A tryptophan on a β-strand was the largest side chain at the binding site considered here, on a 4Fe-4S ferredoxin-type domain-containing protein. The site also included polar loops and helices bearing aliphatic residues, lysines and a histidine. The binder was a helical miniprotein of 82 residues.

Target sequence: MAEVFCDIMGNELGDGEWYQVTTKSGKFWVPTYVEYVDESKCTGCGLCVKVCVGNCYEMRAVPEREITAVIKGKQKTVTTRKQAVLINPDDCMGDCHCHKICPVDGAAMVCQPKMNCC

Starting binder: SSLRMRRAARRKLRRALRLARERGREEAIEIVRDGMRRLRRAIRDGDDVEIFGIVMKTMNRIGIFSVGDIYDINPELWNLLN

In silico complex, binder last:
Amino acid sequence: MAEVFCDIMGNELGDGEWYQVTTKSGKFWVPTYVEYVDESKCTGCGLCVKVCVGNCYEMRAVPEREITAVIKGKQKTVTTRKQAVLINPDDCMGDCHCHKICPVDGAAMVCQPKMNCC
Amino acid sequence: SSLRMRRAARRKLRRALRLARERGREEAIEIVRDGMRRLRRAIRDGDDVEIFGIVMKTMNRIGIFSVGDIYDINPELWNLLN
Repeated sequence: MAEVFCDIMGNELGDGEWYQVTTKSGKFWVPTYVEYVDESKCTGCGLCVKVCVGNCYEMRAVPEREITAVIKGKQKTVTTRKQAVLINPDDCMGDCHCHKICPVDGAAMVCQPKMNCC
Repeated sequence: SSLRMRRAARRKLRRALRLARERGREEAIEIVRDGMRRLRRAIRDGDDVEIFGIVMKTMNRIGIFSVGDIYDINPELWNLLN
């Protein structure tokens, strides 16, 4: 039996294609899973490693490079010899901590599970 | 890190250790002991984000996660993440 599940915009979702989770009160909720780190924007600060509940990241040494990116609303250039690497993305718990703590626009990217009605 | 933050972090993990021992949870005891060792190093290094992360991850792994306990460690970091 197919149950009709809709996203927050009211688009119908296929049976069994999406995670169905709820808040404590029973309202539908969608986790925000890690997708990728944009290497061209990562300044190597290590904050994502520190706050990721699923321990999805590690810091890796890389050849020295300059990163030009928007950091806390201002374009800046930073020299770094490190970057964050996703080593266990499948362990992501959907907490969104990495995205929320990263000071660089667009570096730690997350995504909700795909919706079939879009 | 402030004295308040360090004391709160230590207090939370010590309580977690007591609970694990009372319930006879051997694997949880080892998880908390490892967290406490890592916490000591993070406190020496003055790494507030690491202190926050250690407490959060340790309590989550042993299944006694409490929003209030994590908030008490560092309300500013908690608000940023939530």

All structures and binding effects described here came from model predictions, and experiments might tell a different story.

The starting binder engaged the target mainly through its third helix and the end of its fourth. Each design was made from the best one so far, called the parent, and compared with it.

## Design 1: V49D

V49D ranked far worse than the starting binder. Val49, in the binder's third helix, had rested against target Leu47 and Lys50, whereas the aspartate variant could not be placed reliably. Despite the nearby lysine, a carboxylate was probably a poor replacement for a nonpolar group, since it is costly to strip of water.

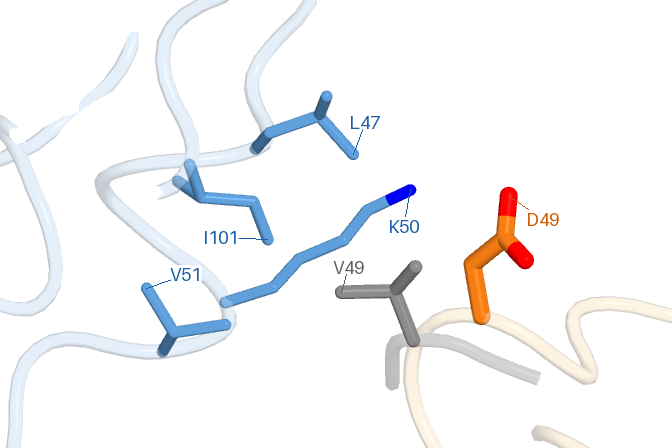
V49D beside target Leu47, Lys50, Val51 and Ile101, with the old side chain in gray, the new one in orange and target residues in blue. Dashes in these pictures mark polar contacts in a single prediction; a bond that most other predictions lack is treated as absent in the text.

## Design 2: G46D and L80Q

G46D with L80Q left the ranking essentially unchanged, and the parent was kept. Binder loop position 46 made no lasting contact as glycine or aspartate. In the fourth helix, Leu80 had lain against target Ile101, while glutamine only grazed Lys100 and Ile101. The leucine's contact therefore seemed dispensable.

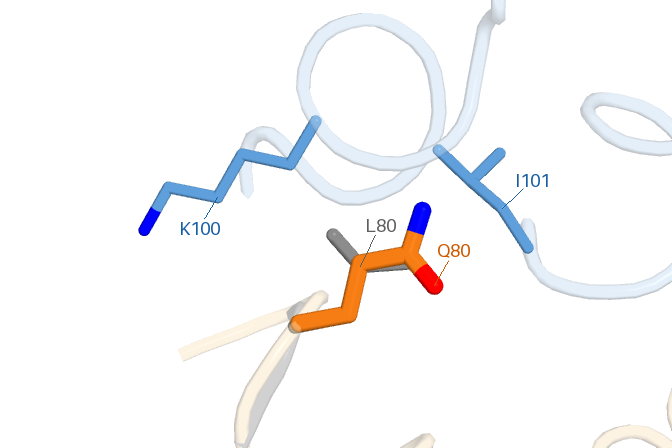
L80Q near target Lys100 and Ile101.

## Design 3: V49A and E50R

Together, V49A and E50R were predicted to diminish binding sharply. Both original residues had leaned on target Lys50, the valine also on Leu47, and no dependable binding mode remained. Alanine offers less nonpolar surface, and arginine would bring positive charge toward a lysine; either could have been responsible.

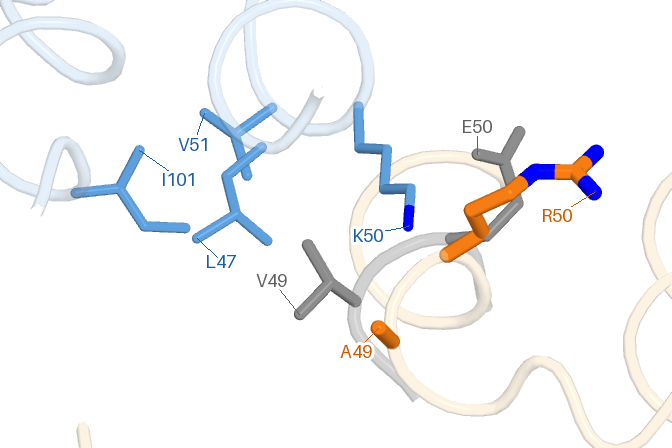
V49A and E50R with target Leu47, Lys50, Val51 and Ile101.

## Design 4: N60T and L80W

The design bearing N60T and L80W ranked level with the parent and was not adopted. In the binder's third helix, Thr60 met target Val53 as asparagine had. Trp80 exchanged the leucine's contact with target Ile101 for packing against Lys100 and a hydrogen bond to its backbone, without net benefit.

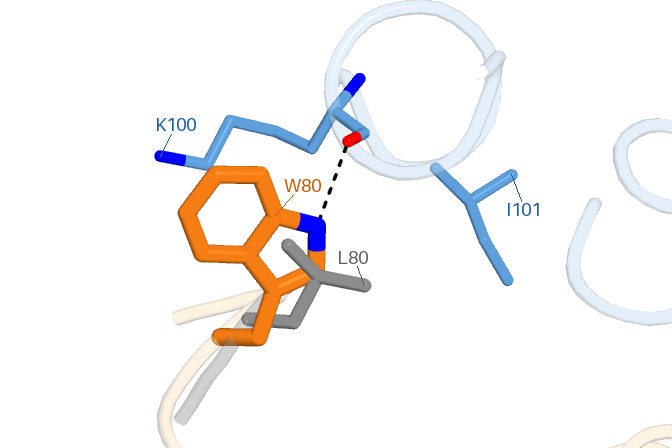
L80W near target Lys100 and Ile101.

## Design 5: P75F

P75F was far superior by the score and became the parent. Pro75, in the binder's fourth helix, had made no lasting contact, and phenylalanine merely brushed target Lys27, too little to explain the gain.

The binder also shifted on the target. Its Phe52 took over contacts with target Val51 and His97 from Met56, its Asp69 reached target Lys24, and its Leu81 left Val51. Proline lacks a backbone amide hydrogen and constrains a helix, so replacing it with an aromatic residue may have let this segment settle differently.

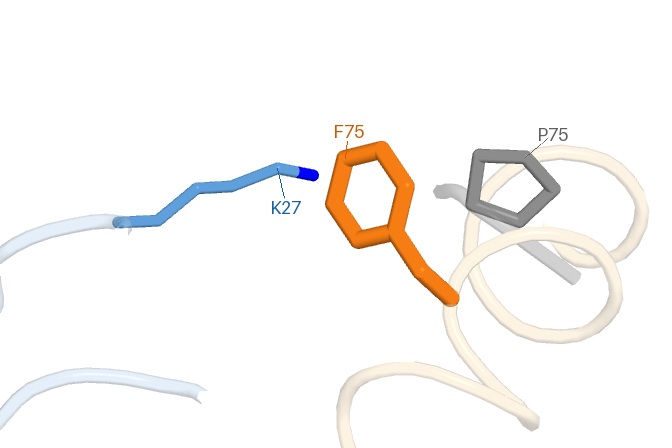
P75F near target Lys27, with the old binder laid onto the new pose.

## Design 6: E50K and K57Y

Combining E50K and K57Y gave a far worse ranking, with no reliable complex. Lys57, in the binder's third helix, had hydrogen-bonded to target Asn55 and the backbone of target Val49, an arrangement a rigid tyrosine would struggle to copy. E50K also reversed a charge facing target Lys50, so the cause remained ambiguous.

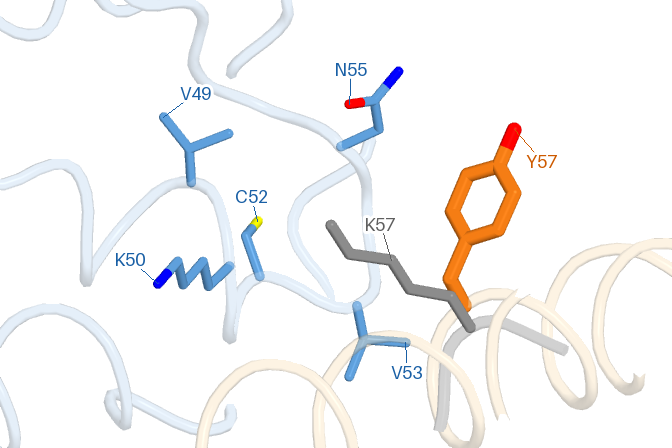
K57Y with target Val49, Lys50, Cys52, Val53 and Asn55.

## Design 7: V49T and K57E

V49T plus K57E was markedly inferior by the score, and its placement was uncertain. Binder Val49 had by now been touching target Ile101 as well as Leu47 and Lys50; threonine would keep its shape but introduce a hydroxyl. Glutamate could not donate the hydrogen bond that Lys57 had made to the target backbone.

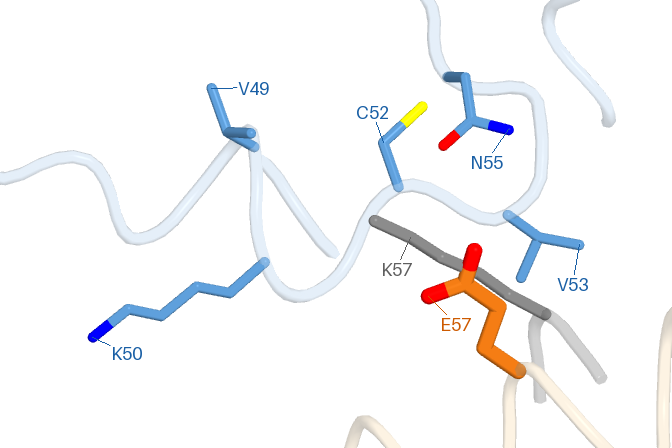
K57E with target Val49, Lys50, Cys52, Val53 and Asn55.

## Design 8: V49E and K57N

The pair V49E and K57N was predicted to diminish binding greatly. No trustworthy pose emerged. Glutamate put a charge where valine had met target Leu47, Lys50 and Ile101. Asparagine can donate hydrogen bonds, but it is neutral and may have been too short to reach the lysine's partners.

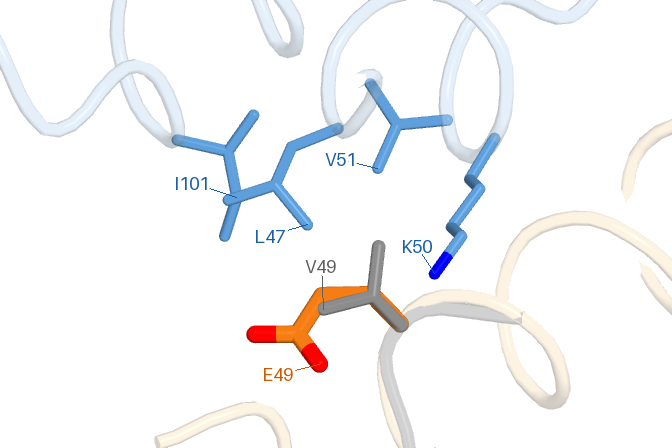
V49E with target Leu47, Lys50, Val51 and Ile101.

## Design 9: K57S and W78H

With K57S and W78H, the binder ranked far below the parent and lacked a well-defined pose. Trp78, in its fourth helix, had covered target His97, Lys100 and Ile101. Histidine offers a smaller, more polar ring, and serine has little of lysine's reach, so both helices plausibly suffered.

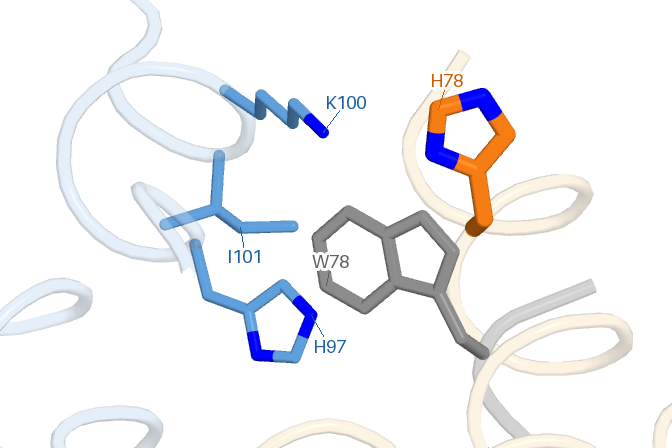
W78H with target His97, Lys100 and Ile101.

## Design 10: D47W and K57R

D47W and K57R made a design that was far inferior by the score and could not be docked with confidence. Tryptophan removed the carboxylate through which binder loop residue Asp47 had formed a salt bridge with target Lys50. Arginine preserved the charge at position 57, though its broad, flat end might fit differently. Their effects could not be separated.

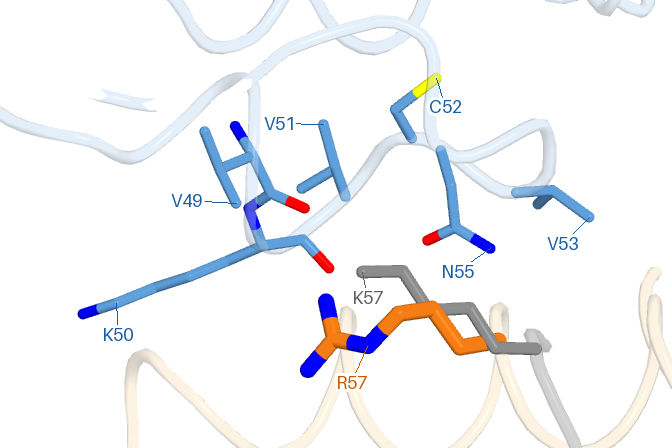
K57R with target Val49, Lys50, Val51, Cys52, Val53 and Asn55.

## Design 11: F52W and K57M

A steep drop in rank followed F52W and K57M, and the binding mode became uncertain. Phe52, in the binder's third helix, had fitted against target Val51 and His97, where tryptophan may have been too bulky. Methionine resembles lysine's flexible stem but lacks the ammonium group that had bonded to the target.

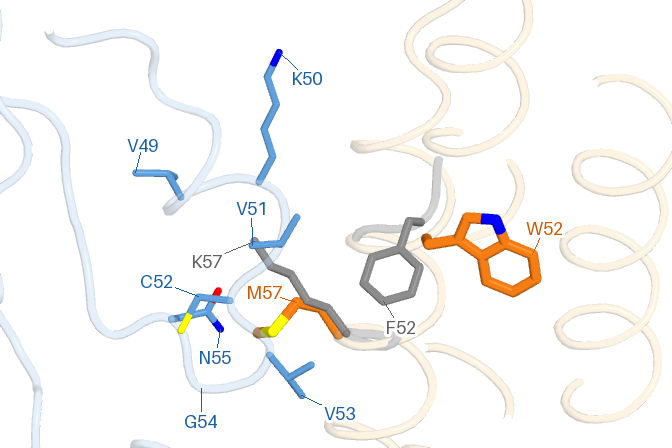
K57M and F52W with target Val49, Lys50, Val51, Cys52, Val53, Gly54 and Asn55.

## Design 12: V49S and F75H

V49S with F75H was predicted to diminish binding severely, leaving no credible pose. Serine would offer target Leu47, Lys50 and Ile101 a smaller, polar surface. Histidine replaced a phenylalanine that had only skimmed target Lys27 but whose introduction had helped greatly, so both substitutions were suspect.

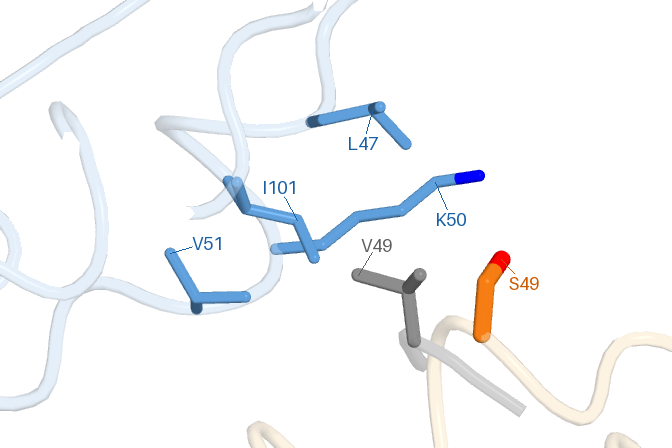
V49S with target Leu47, Lys50, Val51 and Ile101.

## Design 13: G68P and I70L

G68P and I70L ranked better and were both carried forward. Early in the binder's fourth helix, Gly68 had scarcely met target Thr23 and Lys24. Proline lay against both, and a backbone-to-backbone hydrogen bond formed with Lys24. Leu70 lightly touched target Met93, which isoleucine had not steadily reached.

Binder Lys57 gained packing against target Cys52, Val53 and Asn55, while Asp69 lost its salt bridge to target Lys24 and Tyr71 let go of target Asp95. Proline often suits the start of a helix and may have steadied this one, although neither substitution was tested alone.

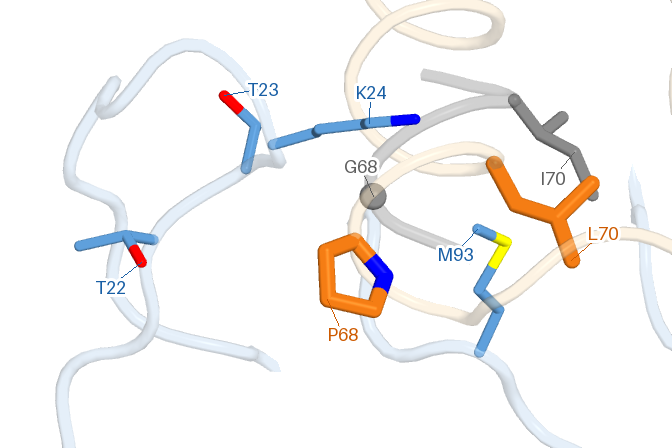
G68P and I70L with target Thr22, Thr23, Lys24 and Met93.

## Design 14: K57E and W78F

The combination of K57E and W78F ranked much worse, and no convincing complex was found. Glutamate could not replace the lysine's hydrogen bonds to the backbone of target Val49 and Cys52. Phenylalanine kept an aromatic ring for target His97, Lys100 and Ile101, but a smaller one; whether it would suffice alone remained open.

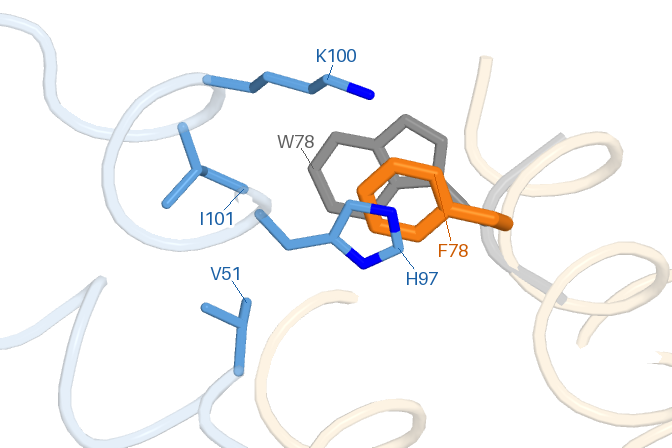
W78F with target Val51, His97, Lys100 and Ile101.

## Design 15: D69Q and D72W

D69Q together with D72W was far inferior by the score. In the binder's fourth helix, Asp72 had hydrogen-bonded to target Thr23 and Ser25 and to the backbone of Lys24 and Ser25. Tryptophan merely rested on Thr23 and Lys24, and Gln69 lost the aspartate's contact with Lys24. The pose shifted, costing binder Pro68 its backbone hydrogen bond. This polar turn seemed to favor a compact acceptor over bulk.

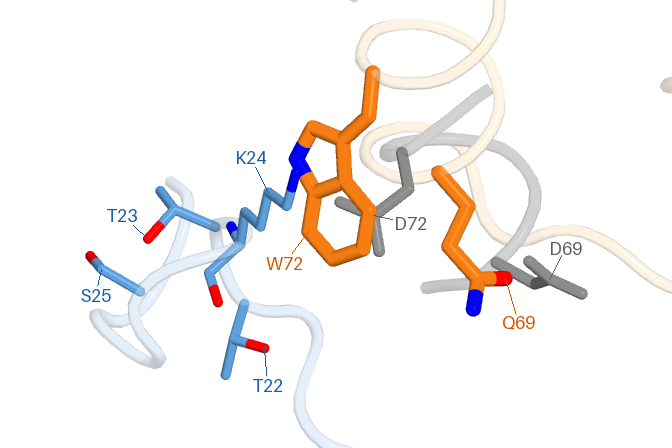
D72W and D69Q with target Thr22, Thr23, Lys24 and Ser25.

## Design 16: F52Y and Y71V

F52Y and Y71V were predicted to boost binding, and this design became the parent. Tyr52 kept the phenylalanine's contact with target Val51 and hydrogen-bonded to His97 instead of packing against it. In the fourth helix, Val71 retained the tyrosine's packing with target Thr23, Trp29 and Met93, but gave up Val21 and a hydrogen bond to the Met93 backbone.

Binder Phe75 now reached target His97 and Asp69 regained its salt bridge, while a few contacts lapsed, including that of binder Val49 with target Leu47. The added hydroxyl, a closer fit around the smaller valine, or both could have accounted for the gain.

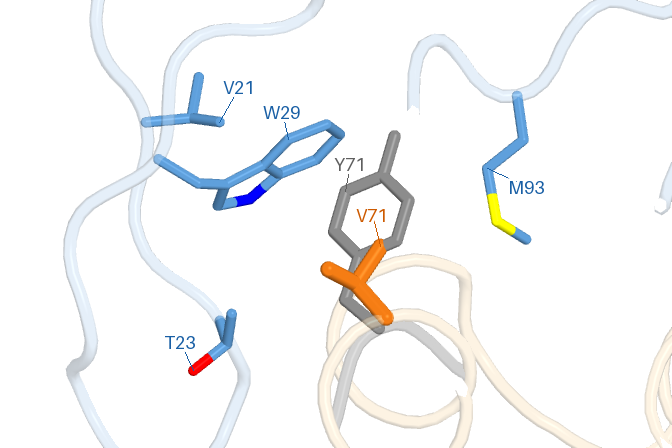
Y71V with target Val21, Thr23, Trp29 and Met93.

## Design 17: L70S

On its own, L70S ranked far worse. Leucine had by now settled against target Met93, whereas serine made no lasting contact. The binder moved, and Lys57 and Asn60 lost hydrogen bonds to the backbone of target Cys52 and Val53, respectively. A bulky nonpolar residue here apparently helped to position the whole binder.

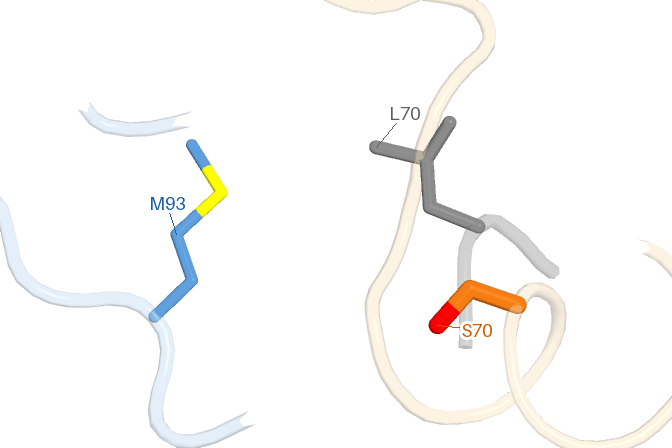
L70S near target Met93.

## Design 18: M56H

M56H was predicted to diminish binding substantially. Histidine, in the binder's third helix, still touched target Val53 as methionine had, so that contact did not explain the result. However, binder Lys57 and Asn60 lost the same backbone hydrogen bonds, and Leu70 left target Met93. A rigid, polar ring may have disturbed packing that flexible methionine allowed.

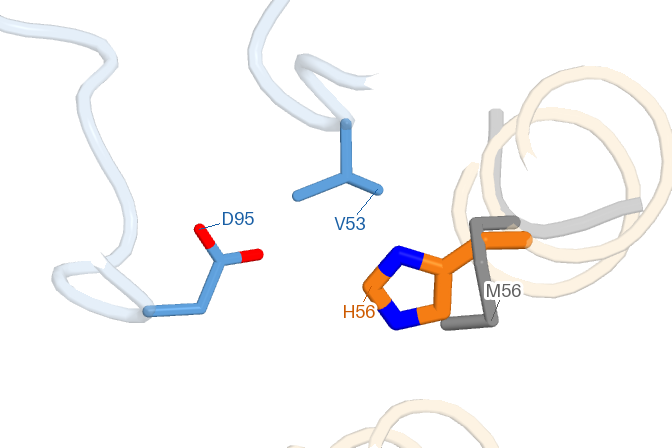
M56H with target Val53 and Asp95.

## Design 19: L70Q and F75V

L70Q with F75V proved far inferior by the score. Glutamine only grazed target Met93, and valine did not sustain the contacts that Phe75 now made with target Trp29 and His97. Binder Lys57 and Asn60 again lost backbone hydrogen bonds. Reduced nonpolar packing at either substituted position was a plausible cause.

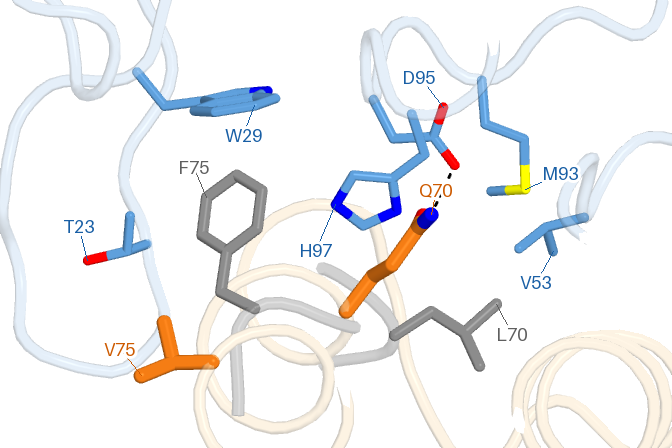
F75V and L70Q with target Thr23, Trp29, Val53, Met93, Asp95 and His97.

## What the target favored

Design 16 was the best overall. It carried F52Y, G68P, I70L, Y71V and P75F, ranked far better than the starting binder and had a confidently predicted interface.

Final binder: SSLRMRRAARRKLRRALRLARERGREEAIEIVRDGMRRLRRAIRDGDDVEIYGIVMKTMNRIGIFSVPDLVDINFELWNLLN

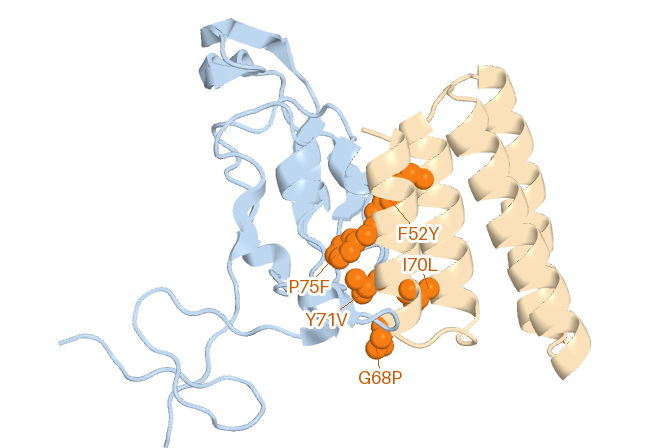
The whole final complex, with the target in pale blue, the binder in pale orange and side chains that differ from the start as orange spheres.

In the binder's third helix, the predictions favored a compact nonpolar residue at 49 against target Lys50 and Ile101, and flexible methionine at 56 against Val53. They also favored tyrosine at 52 for target Val51 and His97, and lysine at 57 to donate hydrogen bonds to Asn55 and the nearby backbone. Every design replacing Lys57 ranked far worse, although each carried a second substitution.

In the fourth helix, the preferred arrangement placed Pro68 and Asp72 against the target's Thr23–Ser25 turn, with Leu70 and Val71 on target Met93. Phe75 spanned target Trp29 and His97, and Trp78 covered His97, Lys100 and Ile101. Binder Asp47, Asp69 and Asp72 paired with target Lys50, Lys24 and Lys27, respectively, while binder Asn74 hydrogen-bonded to target Asp95 and His97.

Single substitutions argued most directly against aspartate at 49, histidine at 56, serine at 70 and a return to proline at 75. Paired ones also cautioned against bulk at 72, smaller side chains at 75 and 78, and positive charge facing target Lys50. Positions 46, 60 and 80 tolerated the substitutions tried on the starting binder, without predicted gain.